# Mutating a nanobody against a Maribacter protein

The target was an N-terminal domain-containing protein from Maribacter.

Target sequence: METAERKESIQEKRERLKDLSSRAKAIREELLKKCKTPQEVAELEAMSINDLIVKYIYQDEKNQIFNTFKGWIKNGFSVRKGEKAFLLWGRKKQTVEDAKGEEKTEELEFFPVTYVFSNLQVKAFSNGQN

Starting nanobody: QVQLVETGGGLVQTGGSLRLSCKASGRTKSINFMGWFRQAPGKERDFVAKIMTVLGGTTYADSVKGRFTISRDNASNMVYLLMNNLKPEDTAVYYCAARSGGIFLNDPAEGYAYWGQGTQVTVSS

Modelled complex:
């Protein structure tokens, strides 16, 4: 409920994400010590910070899958009103098209915050599920 | 740790129907999506359809919308692809695929780690 609470600033959200990132990296380091095969090492080292945060911090028996608001819509679901997002890092490099239609990469000064929602926070469009 | 086995392929005339089945076994509780892909001779593998195991949401390639239906039976760990009004261009090897992971991507084909052996579908003129 947000009715009486102070809104968290972008800087405060970034600090929470930095803490989550540090925790996720520490978890990866501990898991690497327990790997039994080169395959396990490679898979774990290939995981992004976002992947680690979701898998080892956010995910539980009920909160199983996550996407942005737009990502859920593309899959036939909308986020229920009033739901609070989970924080992840957005992309620092943005793809834009130039006048010729060719892709160009722009790099932001900082990784932006992006907002994701779990399967518990969404509902199917009114026509149901197939 | 997940094995997928497809059945139901075969030869069918244009306009006909087939139902493909995929049985998942092993550590299936971690699977969040199952889908069907196909590969025609000399072509790259193409996305056909997917279903979320948690919420049942489905997505289809434009070329099969309205003709194909993906469904899932949680009790049997089965995923089906009902293919109606088949055309010669639907001829391909059809693969069942599965993915795990907590963040699902916008690209329907991205992130599938488990694949079946494939089943041939041939649609005669």
């Amino acid at each position: 409920m947000e009715t009486a609470e102070r809104k968290e600033s972008i800087q405060e959200k970034r600090e929470r994400l930095k803490d989550l990132s540090s925790r996720a990296k520490a978890i990866r380091e501990e898991l690497l010590k327990k790997c039994k095969t080169p395959q396990e090492v490679a898979e774990l080292e290939a995981m992004s910070i976002n992947d680690l945060i979701v898998k080892y911090i956010y995910q539980d028996e009920k909160n199983q899958i996550f996407n942005t608001f737009k990502g859920w819509i593309k899959n036939g679901f909308s986020v229920r009103k009033g739901e609070k997002a989970f924080l992840l890092w957005g992309r620092k490099k943005q793809t834009v098209e130039d006048a010729k239609g060719e892709e160009k990469t722009e790099e932001l000064e900082f990784f932006p915050v992006t907002y994701v929602f779990s399967n518990l926070q969404v509902k199917a469009f009114s026509n149901g599920q197939n | 740790q997940v094995q997928l086995v497809e059945t139901g392929g075969g030869l069918v005339q244009t306009g006909g129907s087939l139902r493909l089945s995929c049985k998942a076994s092993g550590r299936t509780k971690s699977i969040n999506f199952m889908g069907w892909f196909r590969q025609a001779p000399g072509k790259e593998r193409d996305f056909v359809a997917k279903i979320m195991t948690v919420l049942g949401g489905t997505t289809y390639a434009d070329s099969v919308k309205g003709r194909f239906t993906i469904s899932r039976d949680n009790a049997s760990n089965m995923v089906y692809l009902l293919m109606n009004n088949l055309k010669p261009e639907d001829t391909a090897v059809y693969y069942c695929a599965a993915r795990s992971g907590g963040i699902f991507l916008n690209d329907p084909a991205e992130g599938y780690a488990y694949w079946g052996q494939g089943t041939q579908v041939t649609v005669s003129s």

All structures and binding outcomes described here were computed, and none was measured.

## L55S

The starting nanobody served as the first reference, the best design so far. In its CDR2 loop, Leu55 (numbered sequentially along the chain) rested against target Trp72, Phe77 and Asn119. With L55S, predicted engagement with the target faded sharply.

The candidate could not be placed reliably on the target. Serine is small and polar, so it probably could not replace leucine's hydrophobic contact with the aromatic rings.

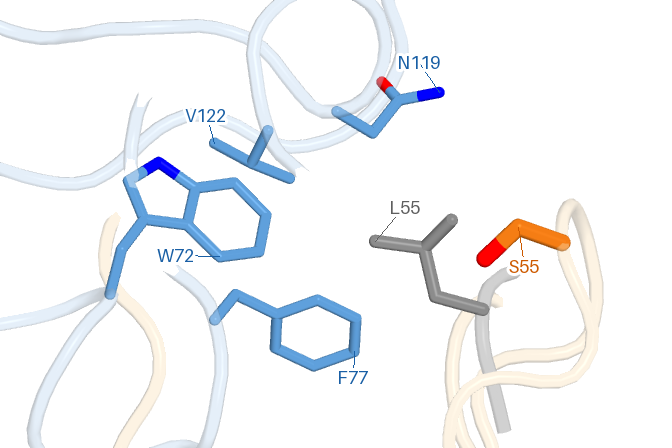
L55S is shown near target Trp72, Phe77 and Asn119, with the old side chain gray, the new one orange and target residues blue. In every panel, a dashed line is a polar contact in that particular model; the text goes by what most predictions agree on, which may be fewer bonds.

## G56H and G102F

Binder Gly56 grazed target Gln129 and Asn130, while Gly102 in CDR3 shared a backbone hydrogen bond with target Phe66. According to the model, G56H with G102F likely diminished binding.

No dependable bound arrangement emerged. Glycine fits spaces and backbone angles that other residues cannot, so either ring might have crowded its loop.

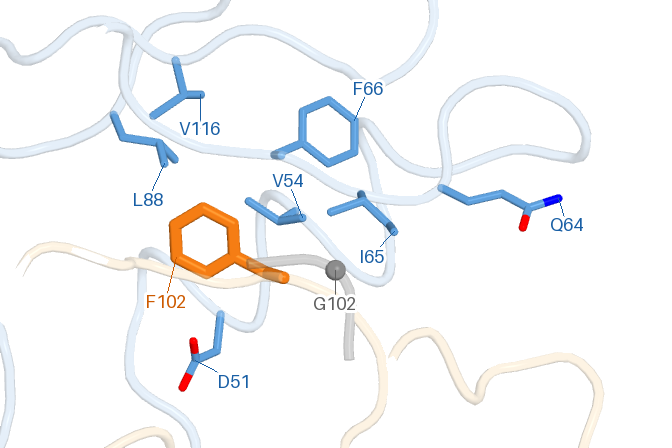
G102F is shown among target Val54, Ile65, Phe66 and Leu88.

## G101Y

Binder Gly101 made only glancing contact with target Gln59 and Ile65. After G101Y, the modelled interaction suffered badly.

The tyrosine's contacts were unknown because the complex was too uncertain. Its rigid ring may have been hard to accommodate in this part of CDR3.

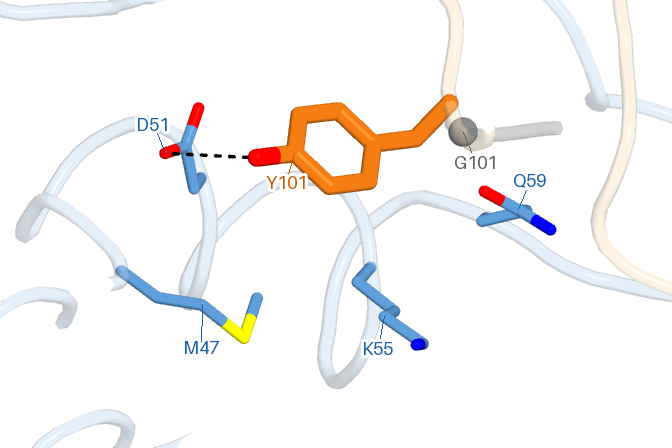
G101Y is shown near target Met47, Asp51, Lys55 and Gln59.

## T58R and I103L

Binder Thr58 had no consistent partner, whereas Ile103 lay against target Asn50, Val54 and Leu88. Relative to the reference, T58R with I103L was predicted to bind better, and this candidate became the reference.

Leu103 kept those neighbors and added target Phe66, while Arg58 only brushed target Asn130. Binder Phe33 also gained contact with target Ile65, and binder Leu105 with target Asn67. Leucine branches farther from the backbone than isoleucine and may have fitted this largely hydrophobic patch better, although neither mutation was tested alone.

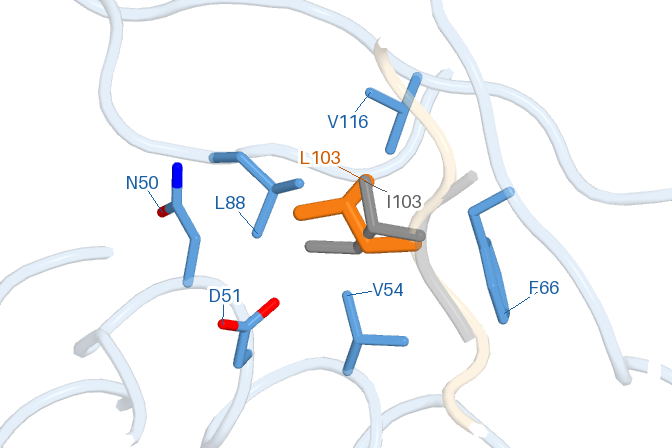
I103L is shown among target Asn50, Val54, Phe66 and Leu88.

## L105M

Binder Leu105 now sat against target Asn67. In the prediction, L105M appeared inconsequential for binding, so the reference kept its leucine.

Methionine contacted target Thr68 instead. Exchanging hydrophobic side chains of similar size apparently traded one contact for another of similar value.

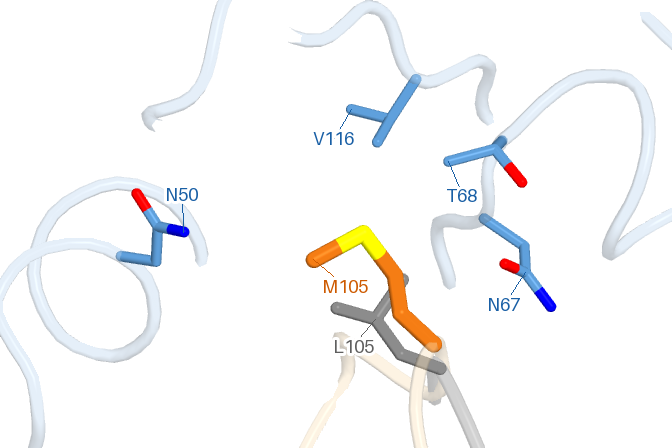
L105M is shown beside target Asn67 and Thr68.

## G102E and L103R

Binder Gly102 bonded to the backbone of target Phe66, and Leu103 nestled among target Asn50, Val54, Phe66 and Leu88. The computed effect of G102E with L103R was strongly unfavorable.

The model found no convincing placement. Burying a charge costs favorable interactions with water, so either new residue may have been poorly suited to this mostly nonpolar site.

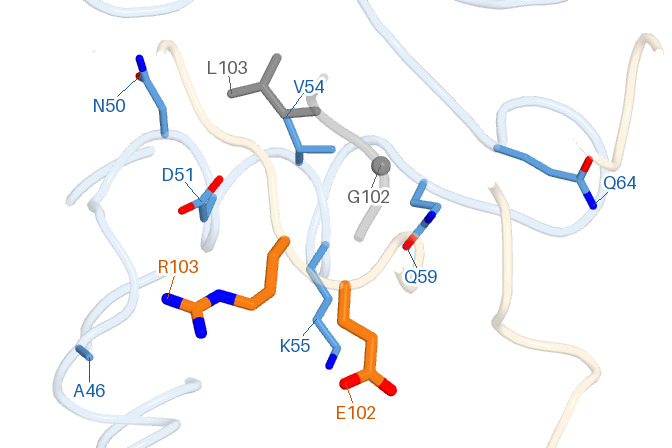
L103R and G102E are overlaid on the earlier design's pose, near target Asn50, Asp51, Val54 and Gln59.

## L55P and L105P

Binder Leu55 contacted target Trp72, Phe77 and Asn119, and Leu105 contacted target Asn67. With L55P and L105P, modelled engagement fell steeply.

The nanobody shifted on the target. Pro55 retained only Asn119, Pro105 scarcely reached Asn67, and binder Met52, Leu103 and Phe104 each lost packing, though Met52 picked up target Ile65. Proline has a short reach and restricts the backbone, so either mutation could have both removed contact and reshaped a loop.

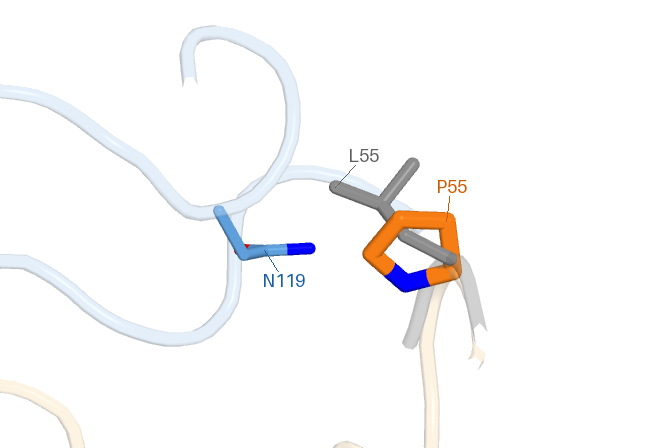
L55P is shown beside target Asn119, with the old binder overlaid on the new pose.

## F104H and L105Q

Binder Phe104 lay against target Ile65, Phe66, Asn67 and Trp72, with its backbone hydrogen-bonded to Phe66 and Asn67. Neighboring Leu105 also touched target Asn67. The model suggested that F104H with L105Q greatly diminished binding.

His104 still bonded to both partners but packed only against Asn67, and Gln105 found no lasting contact. Binder Lys50 lost its hydrogen bond to target Asn75, although binder Met52 and Val54 reached target Ile65. The more polar pair probably gave up hydrophobic packing that hydrogen bonds could not replace.

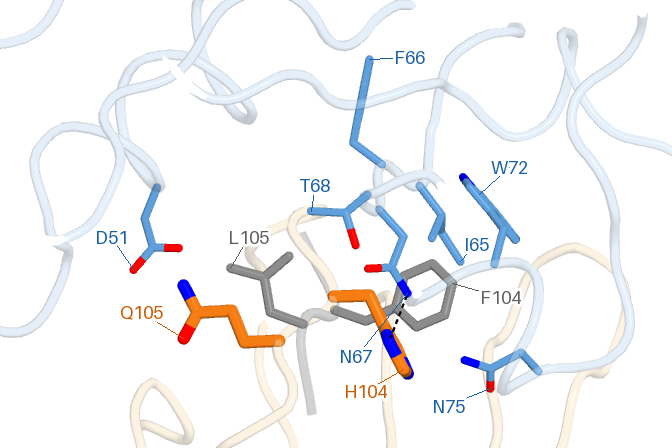
F104H and L105Q are shown near target Ile65, Phe66, Asn67 and Trp72.

## R58T and G102I

Binder Arg58 skimmed target Asn130, and Gly102 paired with the backbone of target Phe66. When the reversion R58T accompanied G102I, the predicted interaction suffered heavily.

Ile102 kept the bond and added packing against target Val54, Lys55 and Gln59. However, binder Phe104 lost its packing on target Phe66 and its bond to target Asn67, while target Ile65 exchanged binder Phe33 for binder Met52 and Val54. The branched side chain may have displaced its neighbors, though the reversion could also have contributed.

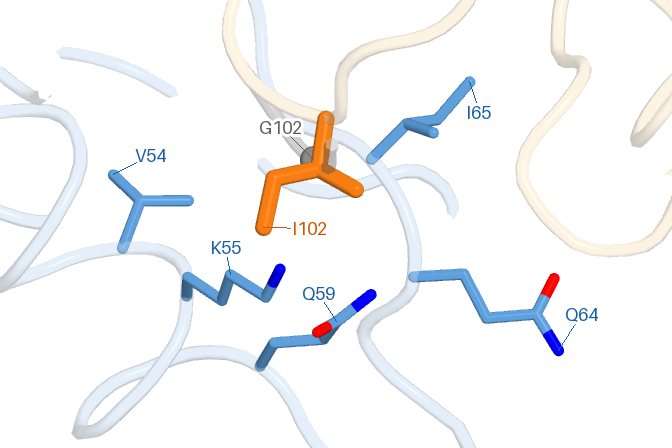
G102I is shown near target Val54, Lys55 and Gln59.

## G101R

In the reference, binder Gly101 only brushed target Gln59. By comparison, the G101R candidate was predicted to bind better, and it became the new reference.

Arg101 lay along target Met47 and formed a salt bridge with target Asp51, while binder Met52 gained target Ile65. Arginine carries a positive charge on a long, flexible stem, which probably suited a nonpolar residue beside an acidic one. The tyrosine tried earlier offered no such charge.

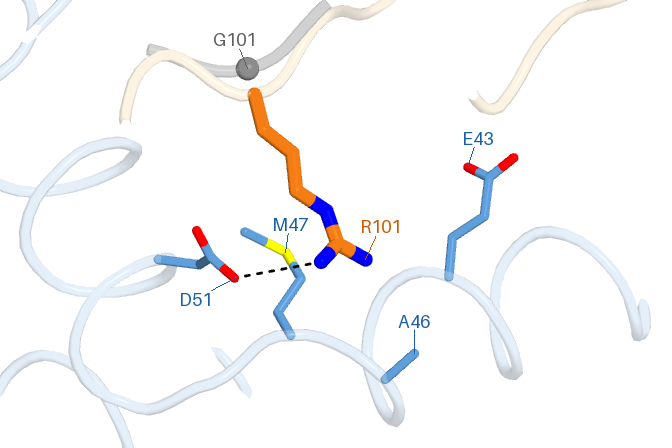
G101R is shown near target Glu43, Met47 and Asp51.

## S100L and R101Y

Binder Ser100 lightly touched target Gln59, while Arg101 engaged target Met47 and Asp51. For S100L with R101Y, the prediction was highly unfavorable.

Leu100 had no stable partner. Tyr101 kept the Met47 contact and hydrogen-bonded to the backbone of target Glu43, but the salt bridge was gone. That loss plausibly mattered, yet tyrosine had also fared far worse than glycine, suggesting a poor fit as well. A cost from S100L could not be excluded.

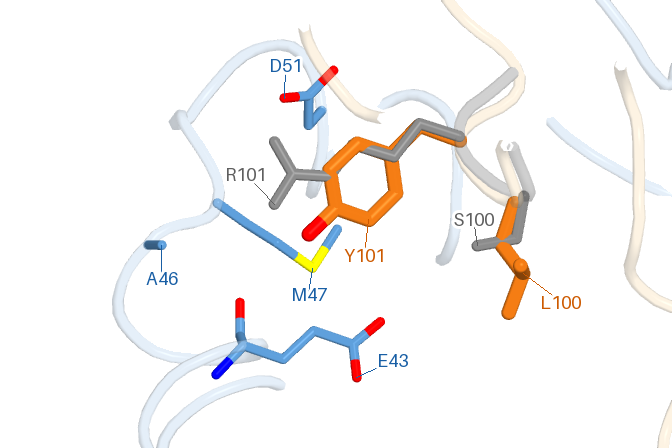
R101Y and S100L are shown with target Glu43, Met47 and Asp51.

## F33Y and G102K

Binder Phe33 in CDR1 leaned on target Ile65, and Gly102 held its backbone bond to target Phe66. In the model, F33Y with G102K appeared very detrimental to binding.

Tyr33 hydrogen-bonded to target Asn75, and Lys102 kept the backbone bond while touching target Gln59. Meanwhile, binder Thr59 lost a hydrogen bond to Asn75, binder Val54 left target Asn119, and binder Arg101 left target Met47. The new contacts seemed to come at the expense of more useful ones.

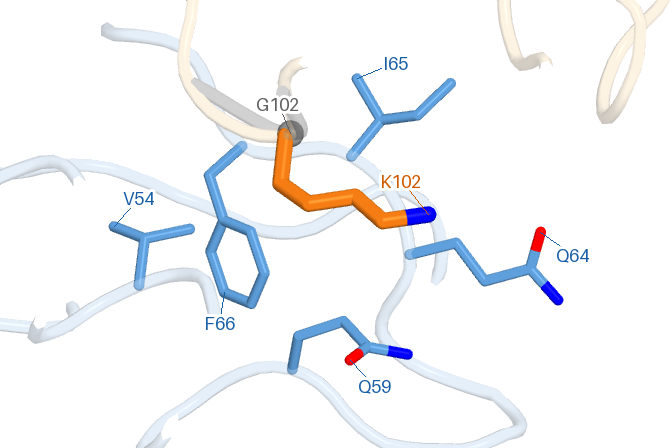
G102K is shown near target Gln59, Gln64 and Phe66.

## L55Y and G57K

Binder Leu55 covered target Trp72, Phe77 and Asn119, while Gly57 just reached Phe77. With L55Y and G57K, computed engagement weakened greatly.

Tyr55 retained Phe77 and Asn119 and bonded to the latter's backbone, but lost Trp72. Lys57 lay against target Phe77 and Gln129, and binder Arg101 added packing on target Asp51. Binder Met52 and Thr59 both lost target Asn75, suggesting that the larger residues had unseated part of CDR2.

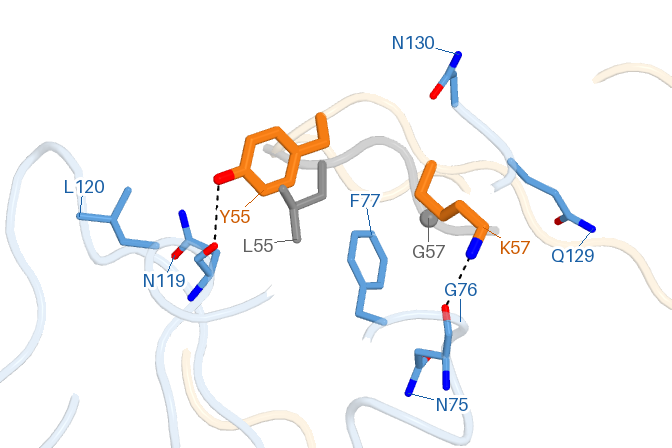
L55Y and G57K are shown near target Asn75, Phe77, Asn119 and Gln129.

## T53V and L105M

Binder Thr53 made no persistent target contact, and Leu105 rested on target Asn67. According to the model, T53V with L105M likely enhanced binding, and both were carried into the reference.

Met105 again moved to target Thr68, while Val53 remained without a partner, so the contacts did not explain the gain. L105M alone had been roughly neutral, which hinted that valine helped shape CDR2. That comparison predated G101R, however, and the mutations may have acted together.

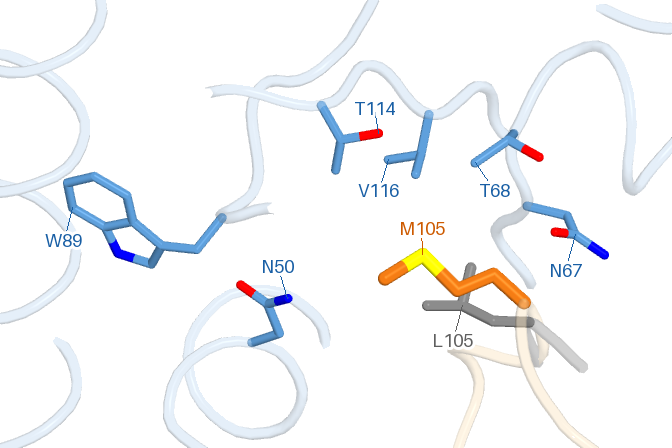
L105M is shown with target Asn67, Thr68, Trp89 and Val116.

## K50Q

Binder Lys50 donated a hydrogen bond to target Asn75. Relative to the reference, K50Q was expected to bind about the same, and lysine was retained.

The shorter glutamine only grazed Asn75. The original bond probably contributed little, as can happen when water competes for the same polar groups.

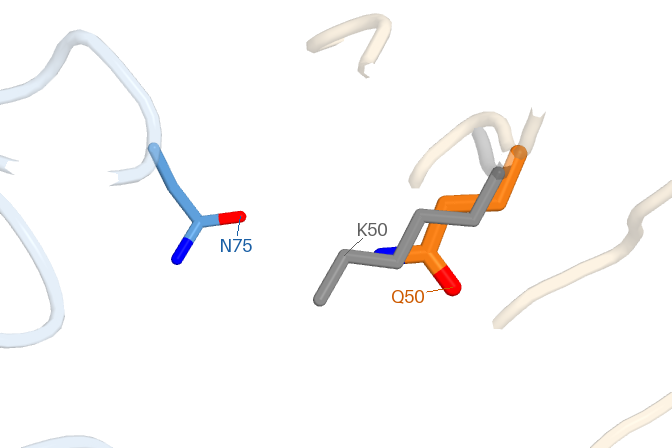
K50Q is shown beside target Asn75.

## F33I and F104G

Binder Phe33 touched target Ile65, while Phe104 spanned target Ile65, Phe66, Asn67, Trp72 and Asn75. The modelled effect of F33I with F104G was unfavorable.

Ile33 hardly reached Ile65, and Gly104 kept only the backbone bond to Phe66. Binder Met52 lost target Asn75, and binder Arg101 lost target Met47. Binder Met105 gained target Trp72 and Asn75, perhaps partly compensating for the missing aromatic surface.

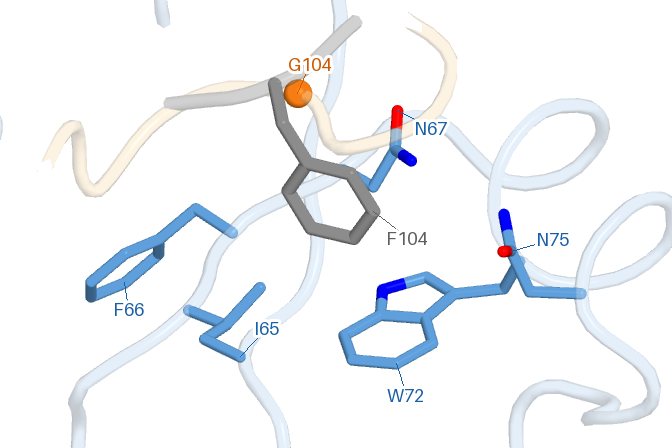
F104G is shown among target Ile65, Phe66, Asn67, Trp72 and Asn75.

## G102S and F104G

Binder Gly102 and Phe104 both bonded to the backbone of target Phe66, with Phe104 also packing broadly around it. In the prediction, G102S with F104G appeared severely detrimental to binding.

Both bonds survived, and Ser102 added one to target Gln59. However, the packing at binder position 104 vanished along with its bond to target Asn67, and binder Arg101 lost target Met47. Backbone pairing was apparently insufficient without the ring, and this time binder Met105 gained no compensating contacts.

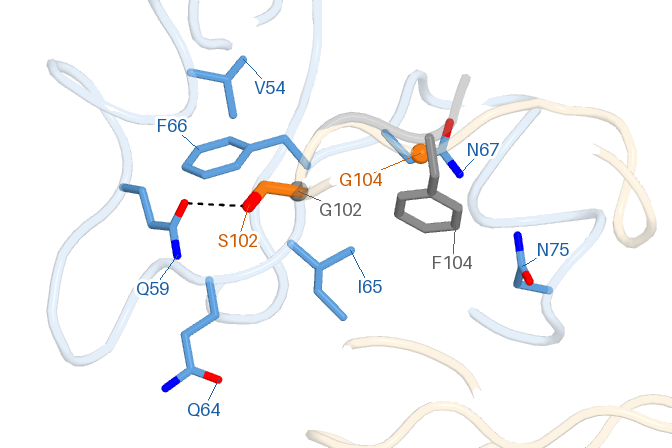
F104G and G102S are shown near target Gln59, Ile65, Phe66 and Asn67.

## G102S

Binder Gly102, the backbone partner of target Phe66, was then mutated by itself. With G102S, the predicted interaction suffered.

Ser102 preserved that bond and added others to target Gln59 and the backbone of target Gln64, so the contacts alone did not account for the decline. The loop may have needed glycine's small size or backbone freedom. The larger loss in the preceding candidate suggested that F104G had imposed a further cost.

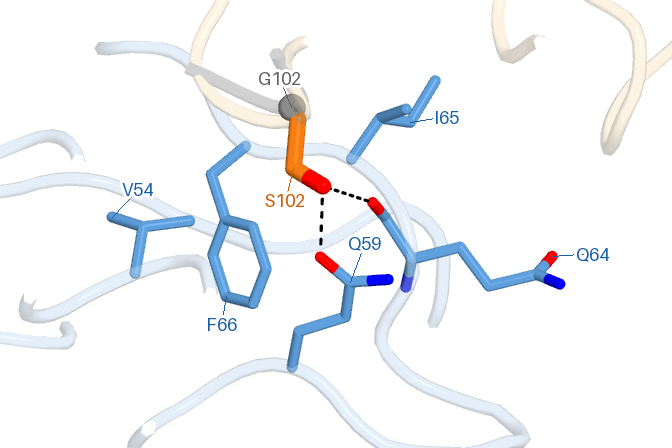
G102S is shown near target Gln59, Gln64 and Phe66.

## T53V, T58R, G101R, I103L and L105M together

The best design was the reference established by T53V and L105M, which also carried T58R, I103L and G101R. It was predicted to bind far better than the starting nanobody, and its interface was modelled with confidence.

Final sequence: QVQLVETGGGLVQTGGSLRLSCKASGRTKSINFMGWFRQAPGKERDFVAKIMVVLGGRTYADSVKGRFTISRDNASNMVYLLMNNLKPEDTAVYYCAARSRGLFMNDPAEGYAYWGQGTQVTVSS

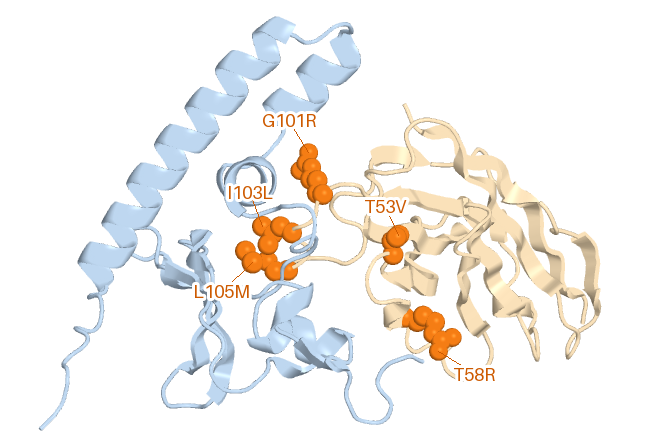
The whole final complex is shown with the target pale blue, the binder pale orange and the side chains that differ from the start as orange spheres.

## What this target wants from a binder

In CDR3, the predictions favored backbone pairing of binder positions 102 and 104 with target Phe66, supported by well-fitting side chains. These were arginine at 101 for target Met47 and Asp51, leucine at 103 for the patch around target Val54 and Leu88, and phenylalanine at 104 for target Ile65 and Trp72. Binder position 102 was best left as glycine, since every candidate that replaced it fared worse, though only serine was tested alone. Position 105 accepted leucine or methionine.

In CDR2, the predictions favored hydrophobic Met52 and Leu55 against target Trp72 and Phe77. Binder Asn32, Phe33 and Val54 gathered around target Ile65. Binder Lys50 and Thr59 bonded to target Asn75, although the lysine's bond seemed dispensable.

The predictions argued against serine at binder position 55 and tyrosine at 101. Paired mutations also cautioned against proline or tyrosine at 55, arginine at 103, histidine or glycine at 104, and proline or glutamine at 105. Extra hydrogen bonds repeatedly failed to improve predicted binding, and the favored candidates preserved the main hydrophobic contacts and the backbone pairing together.